Designing a minibinder against a putative restriction endonuclease domain

A protein surface that mixes charged and greasy side chains poses an awkward chemical problem. A binder has to cover the hydrophobic parts without stranding a charge away from water, and any polar group it buries needs a new partner. The site here, on a putative restriction endonuclease domain-containing protein from Actinomycetes, was of that kind, with acids, bases and hydrophobic residues spread over helices, strands and loops. All complexes were modeled, so the structures and binding outcomes are predictions, not measurements.

The target sequence: MFVTPQASFHMRALSLLESGLRRTLPGDLRVRREMSVVLGRAQRPEPDLIVIRASAEQDPGQTFYRAEDVLLVAEVVSPESRDRDRKRKPLLYAEAGIPHFWLVENDSGHPVVNAYKFDEVTRSYVIIGVHQEILKTSVPFTVDIDLTEIDLL

The starting design, a helical minibinder of 66 residues: MDDFDDYDDYLAYAIELGFTEEELEEILREDAEIYREAGFSPEDARERAMQNFLIRGERLARRRRQ

Predicted structure:
Amino acid sequence: MFVTPQASFHMRALSLLESGLRRTLPGDLRVRREMSVVLGRAQRPEPDLIVIRASAEQDPGQTFYRAEDVLLVAEVVSPESRDRDRKRKPLLYAEAGIPHFWLVENDSGHPVVNAYKFDEVTRSYVIIGVHQEILKTSVPFTVDIDLTEIDLL
Amino acid sequence: MDDFDDYDDYLAYAIELGFTEEELEEILREDAEIYREAGFSPEDARERAMQNFLIRGERLARRRRQ
């Protein structure tokens, strides 16, 4: 099995987001990294990070979550998969109706978080916010992350 | 799935999907406003809005045909 090397930015951005989300996350939600999500017919991506309903956690041995239990998917763009991350993955998640999608880009070592919301009328993701230095919002839930802290990781 | 090089590439794609140029421009304007509010220059904001069209244009087109 071949494993593609991960850039330092990718790993640090995920660590920052995971700990930052957990700090303010409502008690009925959980953060997970690199777990399979069943989107339906033979589609089981492993998003970089997800936020799920706590009720979806049924068994410590479970190896997947279902799309209806996923509130947010976040993907950190890598150079070798940039077009796929910007085009194909959002289409997959929108097809499954996942309410929120974050695309995290590397701007000279600094995270840029593009926040998309699923629009039920068009059934597509619409950009609703772009966050640099500070990611502070109440949508999809309370988030307050100092993105500059990536420099300490 | 590939990077489009300029506006004409995005327009050709939009026309293939069934949009008019005016419809594409409205979509780009709305998305670019979000980027401008985040501090991006007008040129960068428009470029990012064009890339966003790759994310949702096909689904918007399917919706309009139904």

The models could not place this design on the target with any confidence. A script chose the replacements, all in the binder, and each mutant was built on the running best and compared with it.

R48Q, in the binder's third helix, weakened predicted binding. Glutamine kept a polar side chain at this position but gave up the positive charge and some of the reach of arginine. Neither version had a reliable pose, so the loss could not be traced to a contact, and the starting design stayed in place.

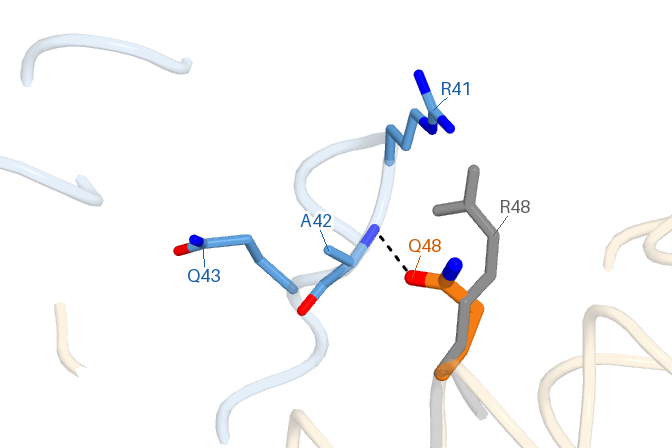
R48Q near target R41, A42 and Q43, with the old binder laid onto the new pose, the old side chain gray, the new one orange and target residues blue. Only one of the repeated predictions is pictured each time, with dashes for its possible hydrogen bonds; only those that persist from model to model count as bonds in the text.

With Y35F, in the second helix, predicted affinity fell. The replacement preserved the aromatic ring and removed only the hydroxyl, the part of a tyrosine side chain that makes hydrogen bonds. That hinted at a use for the hydroxyl, though the placement of both designs was too uncertain to show one. Tyrosine stayed.

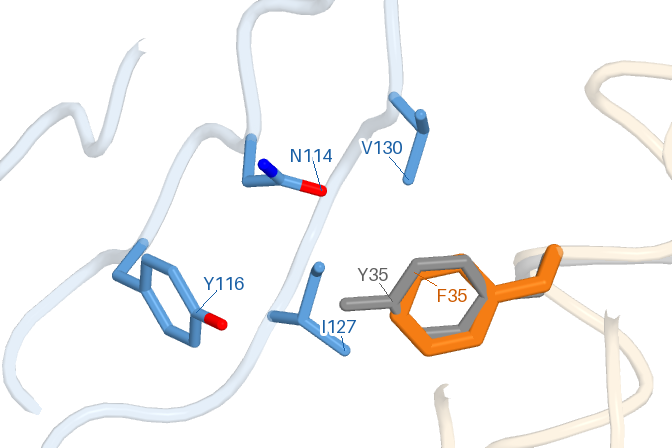
Y35F beside target N114, Y116, I127 and V130.

D3N left predicted binding about the same. It neutralized an acid in the loop at the binder's N-terminus, and the asparagine found no consistent partner on the target. The replacement was not carried forward.

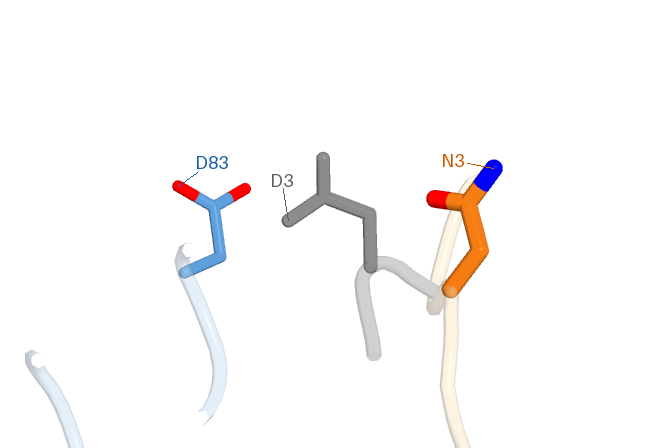
D3N and target D83.

R63L, near the end of the third helix, raised predicted affinity. Where the starting design had lacked a convincing pose, this mutant had one, with L63 resting against T122 in a target loop. A shorter, uncharged side chain may have been easier to fit against that loop than arginine, which is costly to pull out of water. This became the running best.

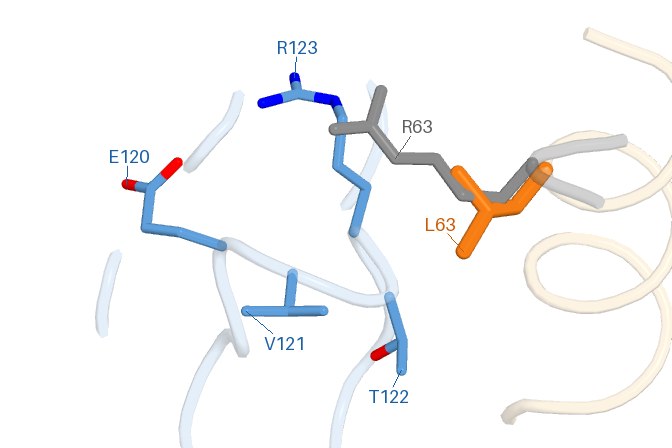
R63L beside target E120, V121, T122 and R123.

Predicted binding grew stronger with M1N/N52D. Binder position 1 had no lasting contact before or after. At position 52, in the third helix, aspartate lay against target Y116 and hydrogen bonded to it, just as asparagine had. Around it, binder Y35 switched its hydrogen bond from target N114 to Y116, and binder R48 took up N114, though it also came close to the like charge of target R86. Binder L54 and R59 lost their packing against target D83 and L91, respectively.

A carboxylate is a good acceptor for a tyrosine hydroxyl, so D52 may have encouraged this rearrangement, but the replacements were not tested separately. Both were kept.

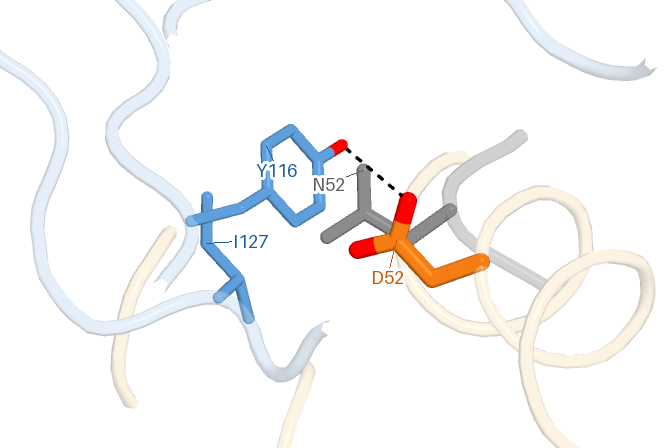
N52D beside target Y116 and I127.

L63S brought a rise in predicted affinity. Serine touched target V121 and T122, as leucine did in the running best. Binder I55 moved from target P90 and Y116 to L91, and binder R56 left target V126. Since leucine had beaten arginine and serine now beat leucine, the position appeared to suit a small, uncharged residue that could sit by the loop and stay partly hydrated. S63 joined the running best.

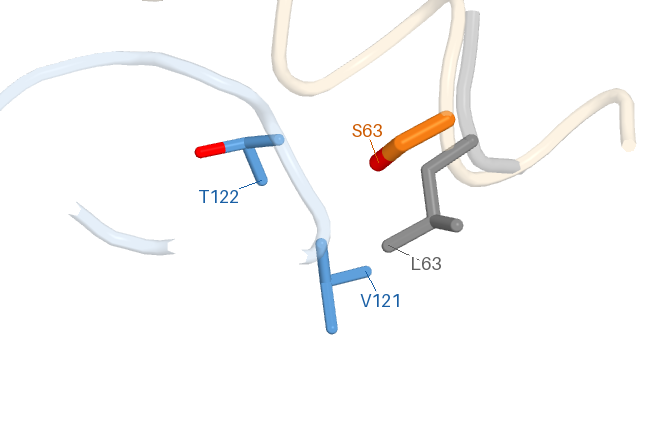
L63S against target V121 and T122.

R59K/L60P, in the third helix, made little difference to predicted binding. Binder R59 had formed a salt bridge with target E95, hydrogen bonded to the backbone of R123 and leaned on S124, while lysine held none of these steadily. Proline touched target V121 where leucine had touched T122. Binder I55 and R56 regained target P90 and V126, whereas binder F40 lost V130 and S63 lost T122.

The contacts did not explain why so much change, including a proline in a helix, cost so little. Neither replacement was kept.

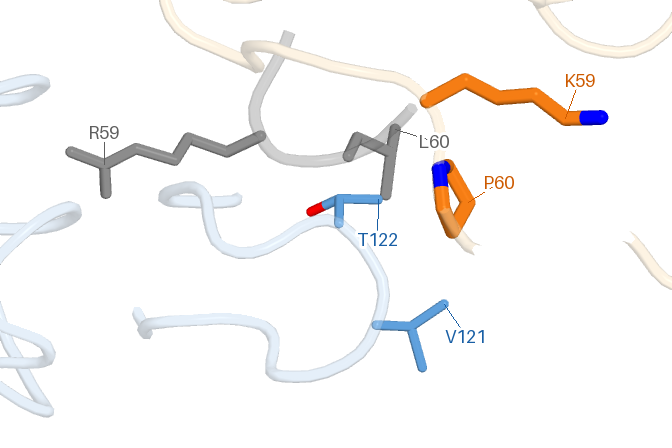
R59K/L60P near target V121 and T122, with the old binder laid onto the new pose.

For Y35L/S63L, predicted affinity fell sharply, and the mutant could no longer be placed with confidence. Binder Y35 had done two jobs, hydrogen bonding to target Y116 while its ring covered I127 and V130. Leucine offered neither a hydroxyl nor a broad, flat face. That was a plausible cause, but the mutant also undid the favorable serine at position 63, so the blame could not be divided. It was discarded.

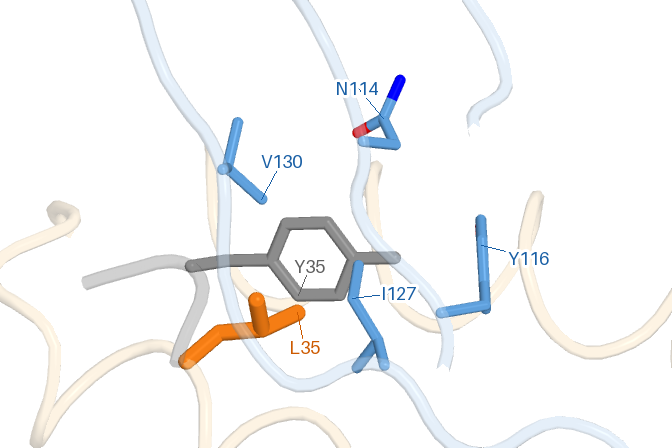
Y35L beside target N114, Y116, I127 and V130.

D31W/R59L made predicted binding much weaker, with no dependable pose. Binder D31, in the second helix, had sat against target I127, where tryptophan may have been too bulky. Leucine at 59 could not reproduce arginine's bonds to target E95 and the R123 backbone, although R59K/L60P had lost those without an evident penalty. This pointed tentatively toward position 31. The running best was unchanged.

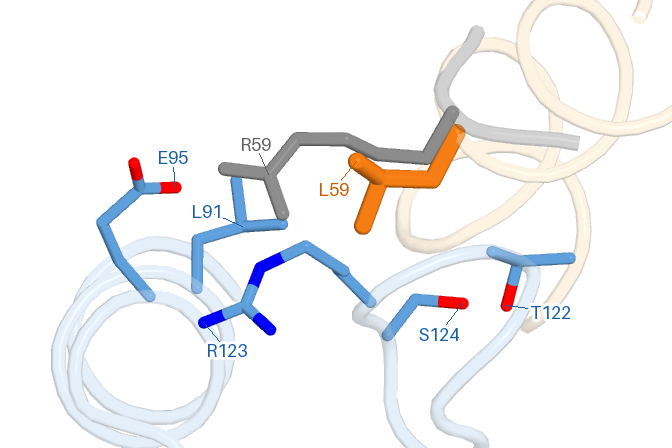
R59L, laid onto the earlier design's pose, among target L91, E95, T122, R123 and S124.

A large fall in predicted affinity followed F40H/D52E. Binder F40, in the loop after the second helix, had lain against target V130 and Q132, and the more polar histidine only grazed V130. Glutamate at 52 retained the packing and hydrogen bond with target Y116, but binder Y35 lost its own bond to Y116, and binder R48 lost its bond to target N114. The longer acid may have disturbed its neighbors, the histidine may have loosened the hydrophobic contact, or both. The pair was dropped.

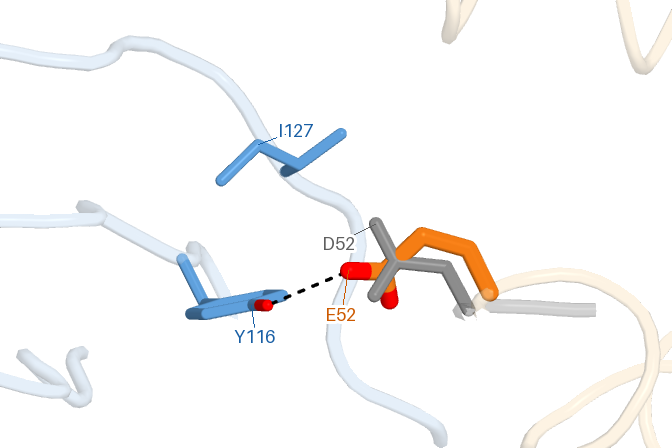
D52E beside target Y116 and I127.

Predicted binding was far weaker for A38Q/R48Y, whose position on the target became uncertain. Binder A38, in the second helix, had nestled against target V130 with its backbone hydrogen bonded to Q132, an approach that probably left little room for glutamine. Binder R48 had paired with target E105 and hydrogen bonded to N114. Tyrosine removed the nearby like charge facing target R86, but it could not form the salt bridge. Either replacement could have done the damage, and neither was kept.

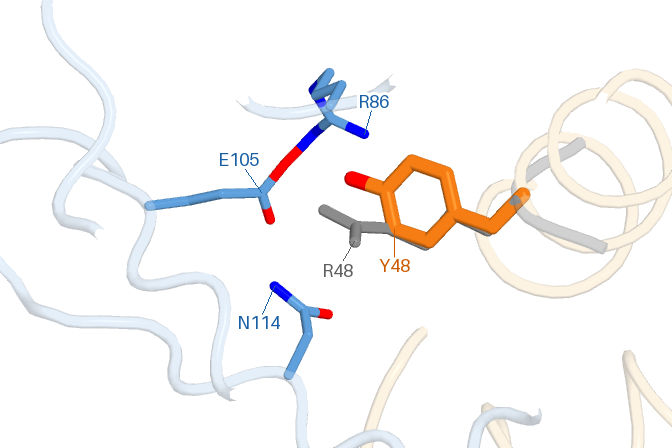
R48Y, laid onto the earlier design's pose, near target R86, E105 and N114.

With F40Y/R59K, predicted affinity held roughly level. Tyrosine made only glancing contact with target V112, V130 and Q132, in place of phenylalanine's firmer packing. This time lysine reproduced arginine's interactions with target E95, the R123 backbone and S124. Binder R48 lost its hydrogen bond to target N114, suggesting that this bond was dispensable. The running best retained F40 and R59.

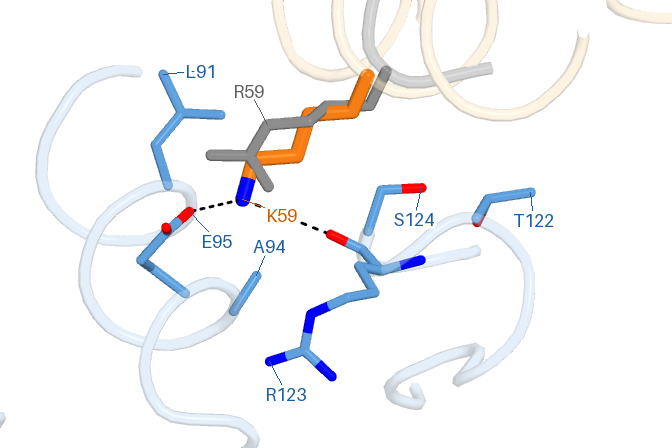
R59K among target L91, A94, E95, T122, R123 and S124.

I34V/I55V strengthened predicted binding. Each replacement trimmed one carbon from a branched hydrophobic side chain without changing its partners. Binder V34, in the second helix, still lay along target I127, I128 and G129, and binder V55, in the third, still met target K87 and L91. Binder R56 gained contact with target S124, and binder D3 approached the like charge of target D83. Smaller side chains may have let the helices settle more comfortably, though neither valine could be credited alone. This became the running best.

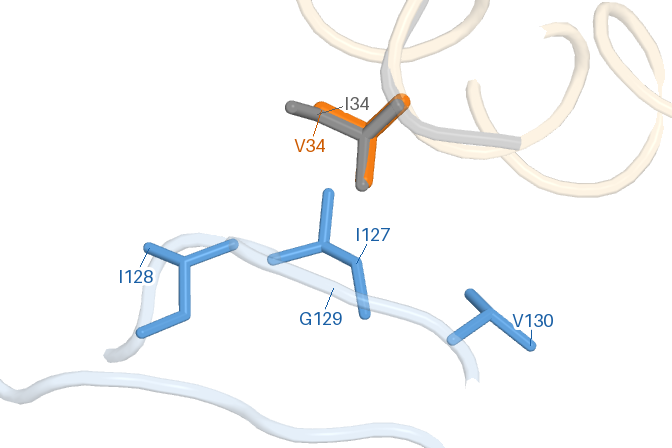
I34V along target I127, I128, G129 and V130.

D31T sent predicted affinity steeply down. Threonine scarcely reached target I127, which aspartate had rested against. The effects spread further: binder Y35 and D52 both lost their hydrogen bonds to target Y116, and D52 lost its packing there too. As a lone replacement, this showed that position 31 mattered despite its modest direct contact. Aspartate may have helped hold the helices in the arrangement that Y116 required, a role that neither threonine nor tryptophan would be likely to fill. D31 stayed.

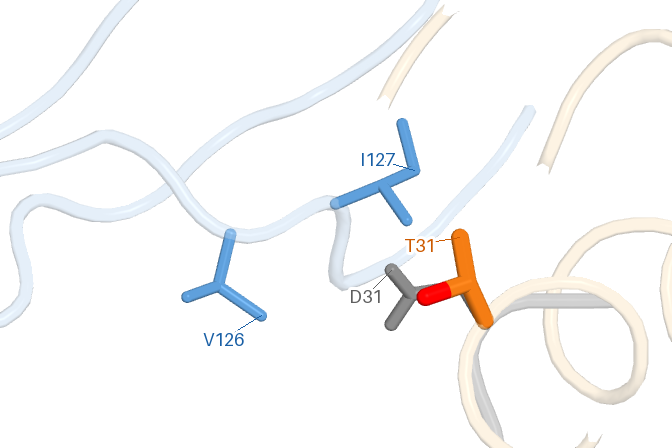
D31T beside target V126 and I127.

A38V/Q51L gave much weaker predicted binding and no trustworthy pose. Binder Q51, in the third helix, had only brushed target R86, and leucine put a greasy group near that charge. Valine added bulk where binder A38 had fitted closely against target V130 and Q132. Both mutants that enlarged A38 fared badly, consistent with a tight space, although each carried another replacement. This one was also set aside.

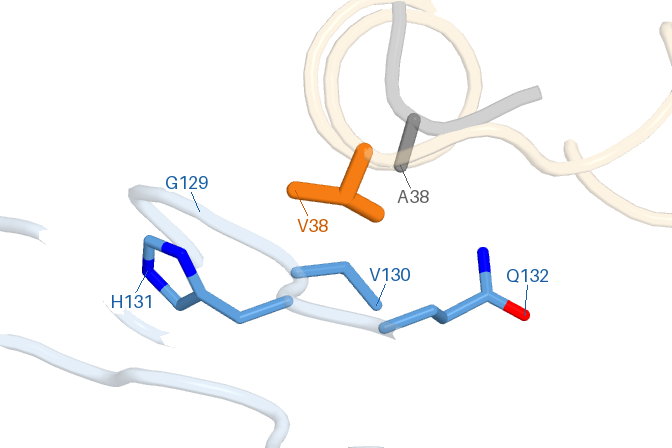
A38V, laid onto the earlier design's pose, beside target G129, V130, H131 and Q132.

Q51E left predicted affinity essentially unchanged. Glutamate turned the faint contact with target R86 into a salt bridge. Meanwhile, binder D3 lost both a salt bridge with target K87 and its unfavorable proximity to target D83. The changes may have canceled, and exposed salt bridges often add little because water already solvates both partners well. Q51 was retained.

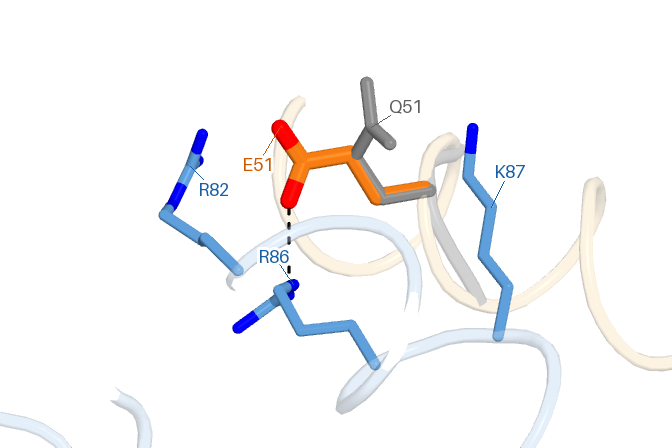
Q51E near target R82, R86 and K87.

With M50Q/S63L, predicted binding was considerably weaker. Binder position 50, in the third helix, had no stable target contact as either residue, so any effect there was probably indirect, perhaps through the fold. Leucine at 63 touched target V121 but lost T122. Binder R59 came up against the like charge of target R123, and binder D3 moved away from target K87 and D83. The result fitted the earlier preference for serine, though M50Q may have contributed, and the mutant was not adopted.

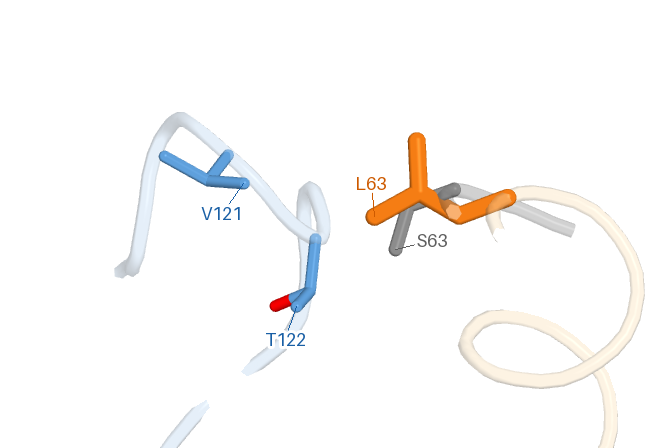
S63L against target V121 and T122.

The best design overall was therefore the I34V/I55V mutant, which differed from the start by M1N/I34V/N52D/I55V/R63S. It had a confidently modeled interface and far stronger predicted binding than the starting design.

Its sequence: NDDFDDYDDYLAYAIELGFTEEELEEILREDAEVYREAGFSPEDARERAMQDFLVRGERLARSRRQ

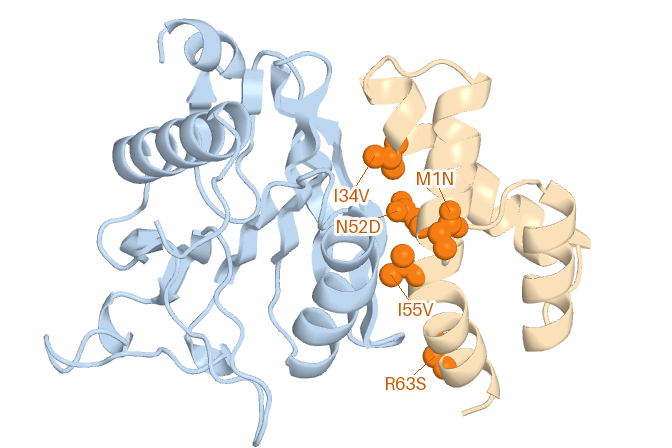
The whole final complex, with the target pale blue, the binder pale orange and side chains that differ from the start shown as orange spheres.

For this target, the predictions favored a close hydrophobic fit along the strand from I127 to V130, with hydrogen bonds to Y116 beside it. On the binder, that meant aspartate at 31, valine at 34, alanine at 38 and phenylalanine, or perhaps tyrosine, at 40, with Y35 and D52 both engaging target Y116. Along the third helix, they favored arginine at 48 facing target E105, valine at 55 against target K87 and L91, and a small, uncharged serine at 63 by target V121 and T122. Arginine or lysine at 59 could pair with target E95, though that bridge did not appear essential.

The changes to avoid were those that disrupted the bonds to target Y116, including D31T, along with losing the hydroxyl at binder position 35 or placing a large residue at 63. Extra bulk at 38 and the F40H/D52E pair also looked unfavorable, on evidence from combined replacements. An added salt bridge to target R86 brought no predicted gain, whereas most of the improvements came with a smaller side chain at the interface.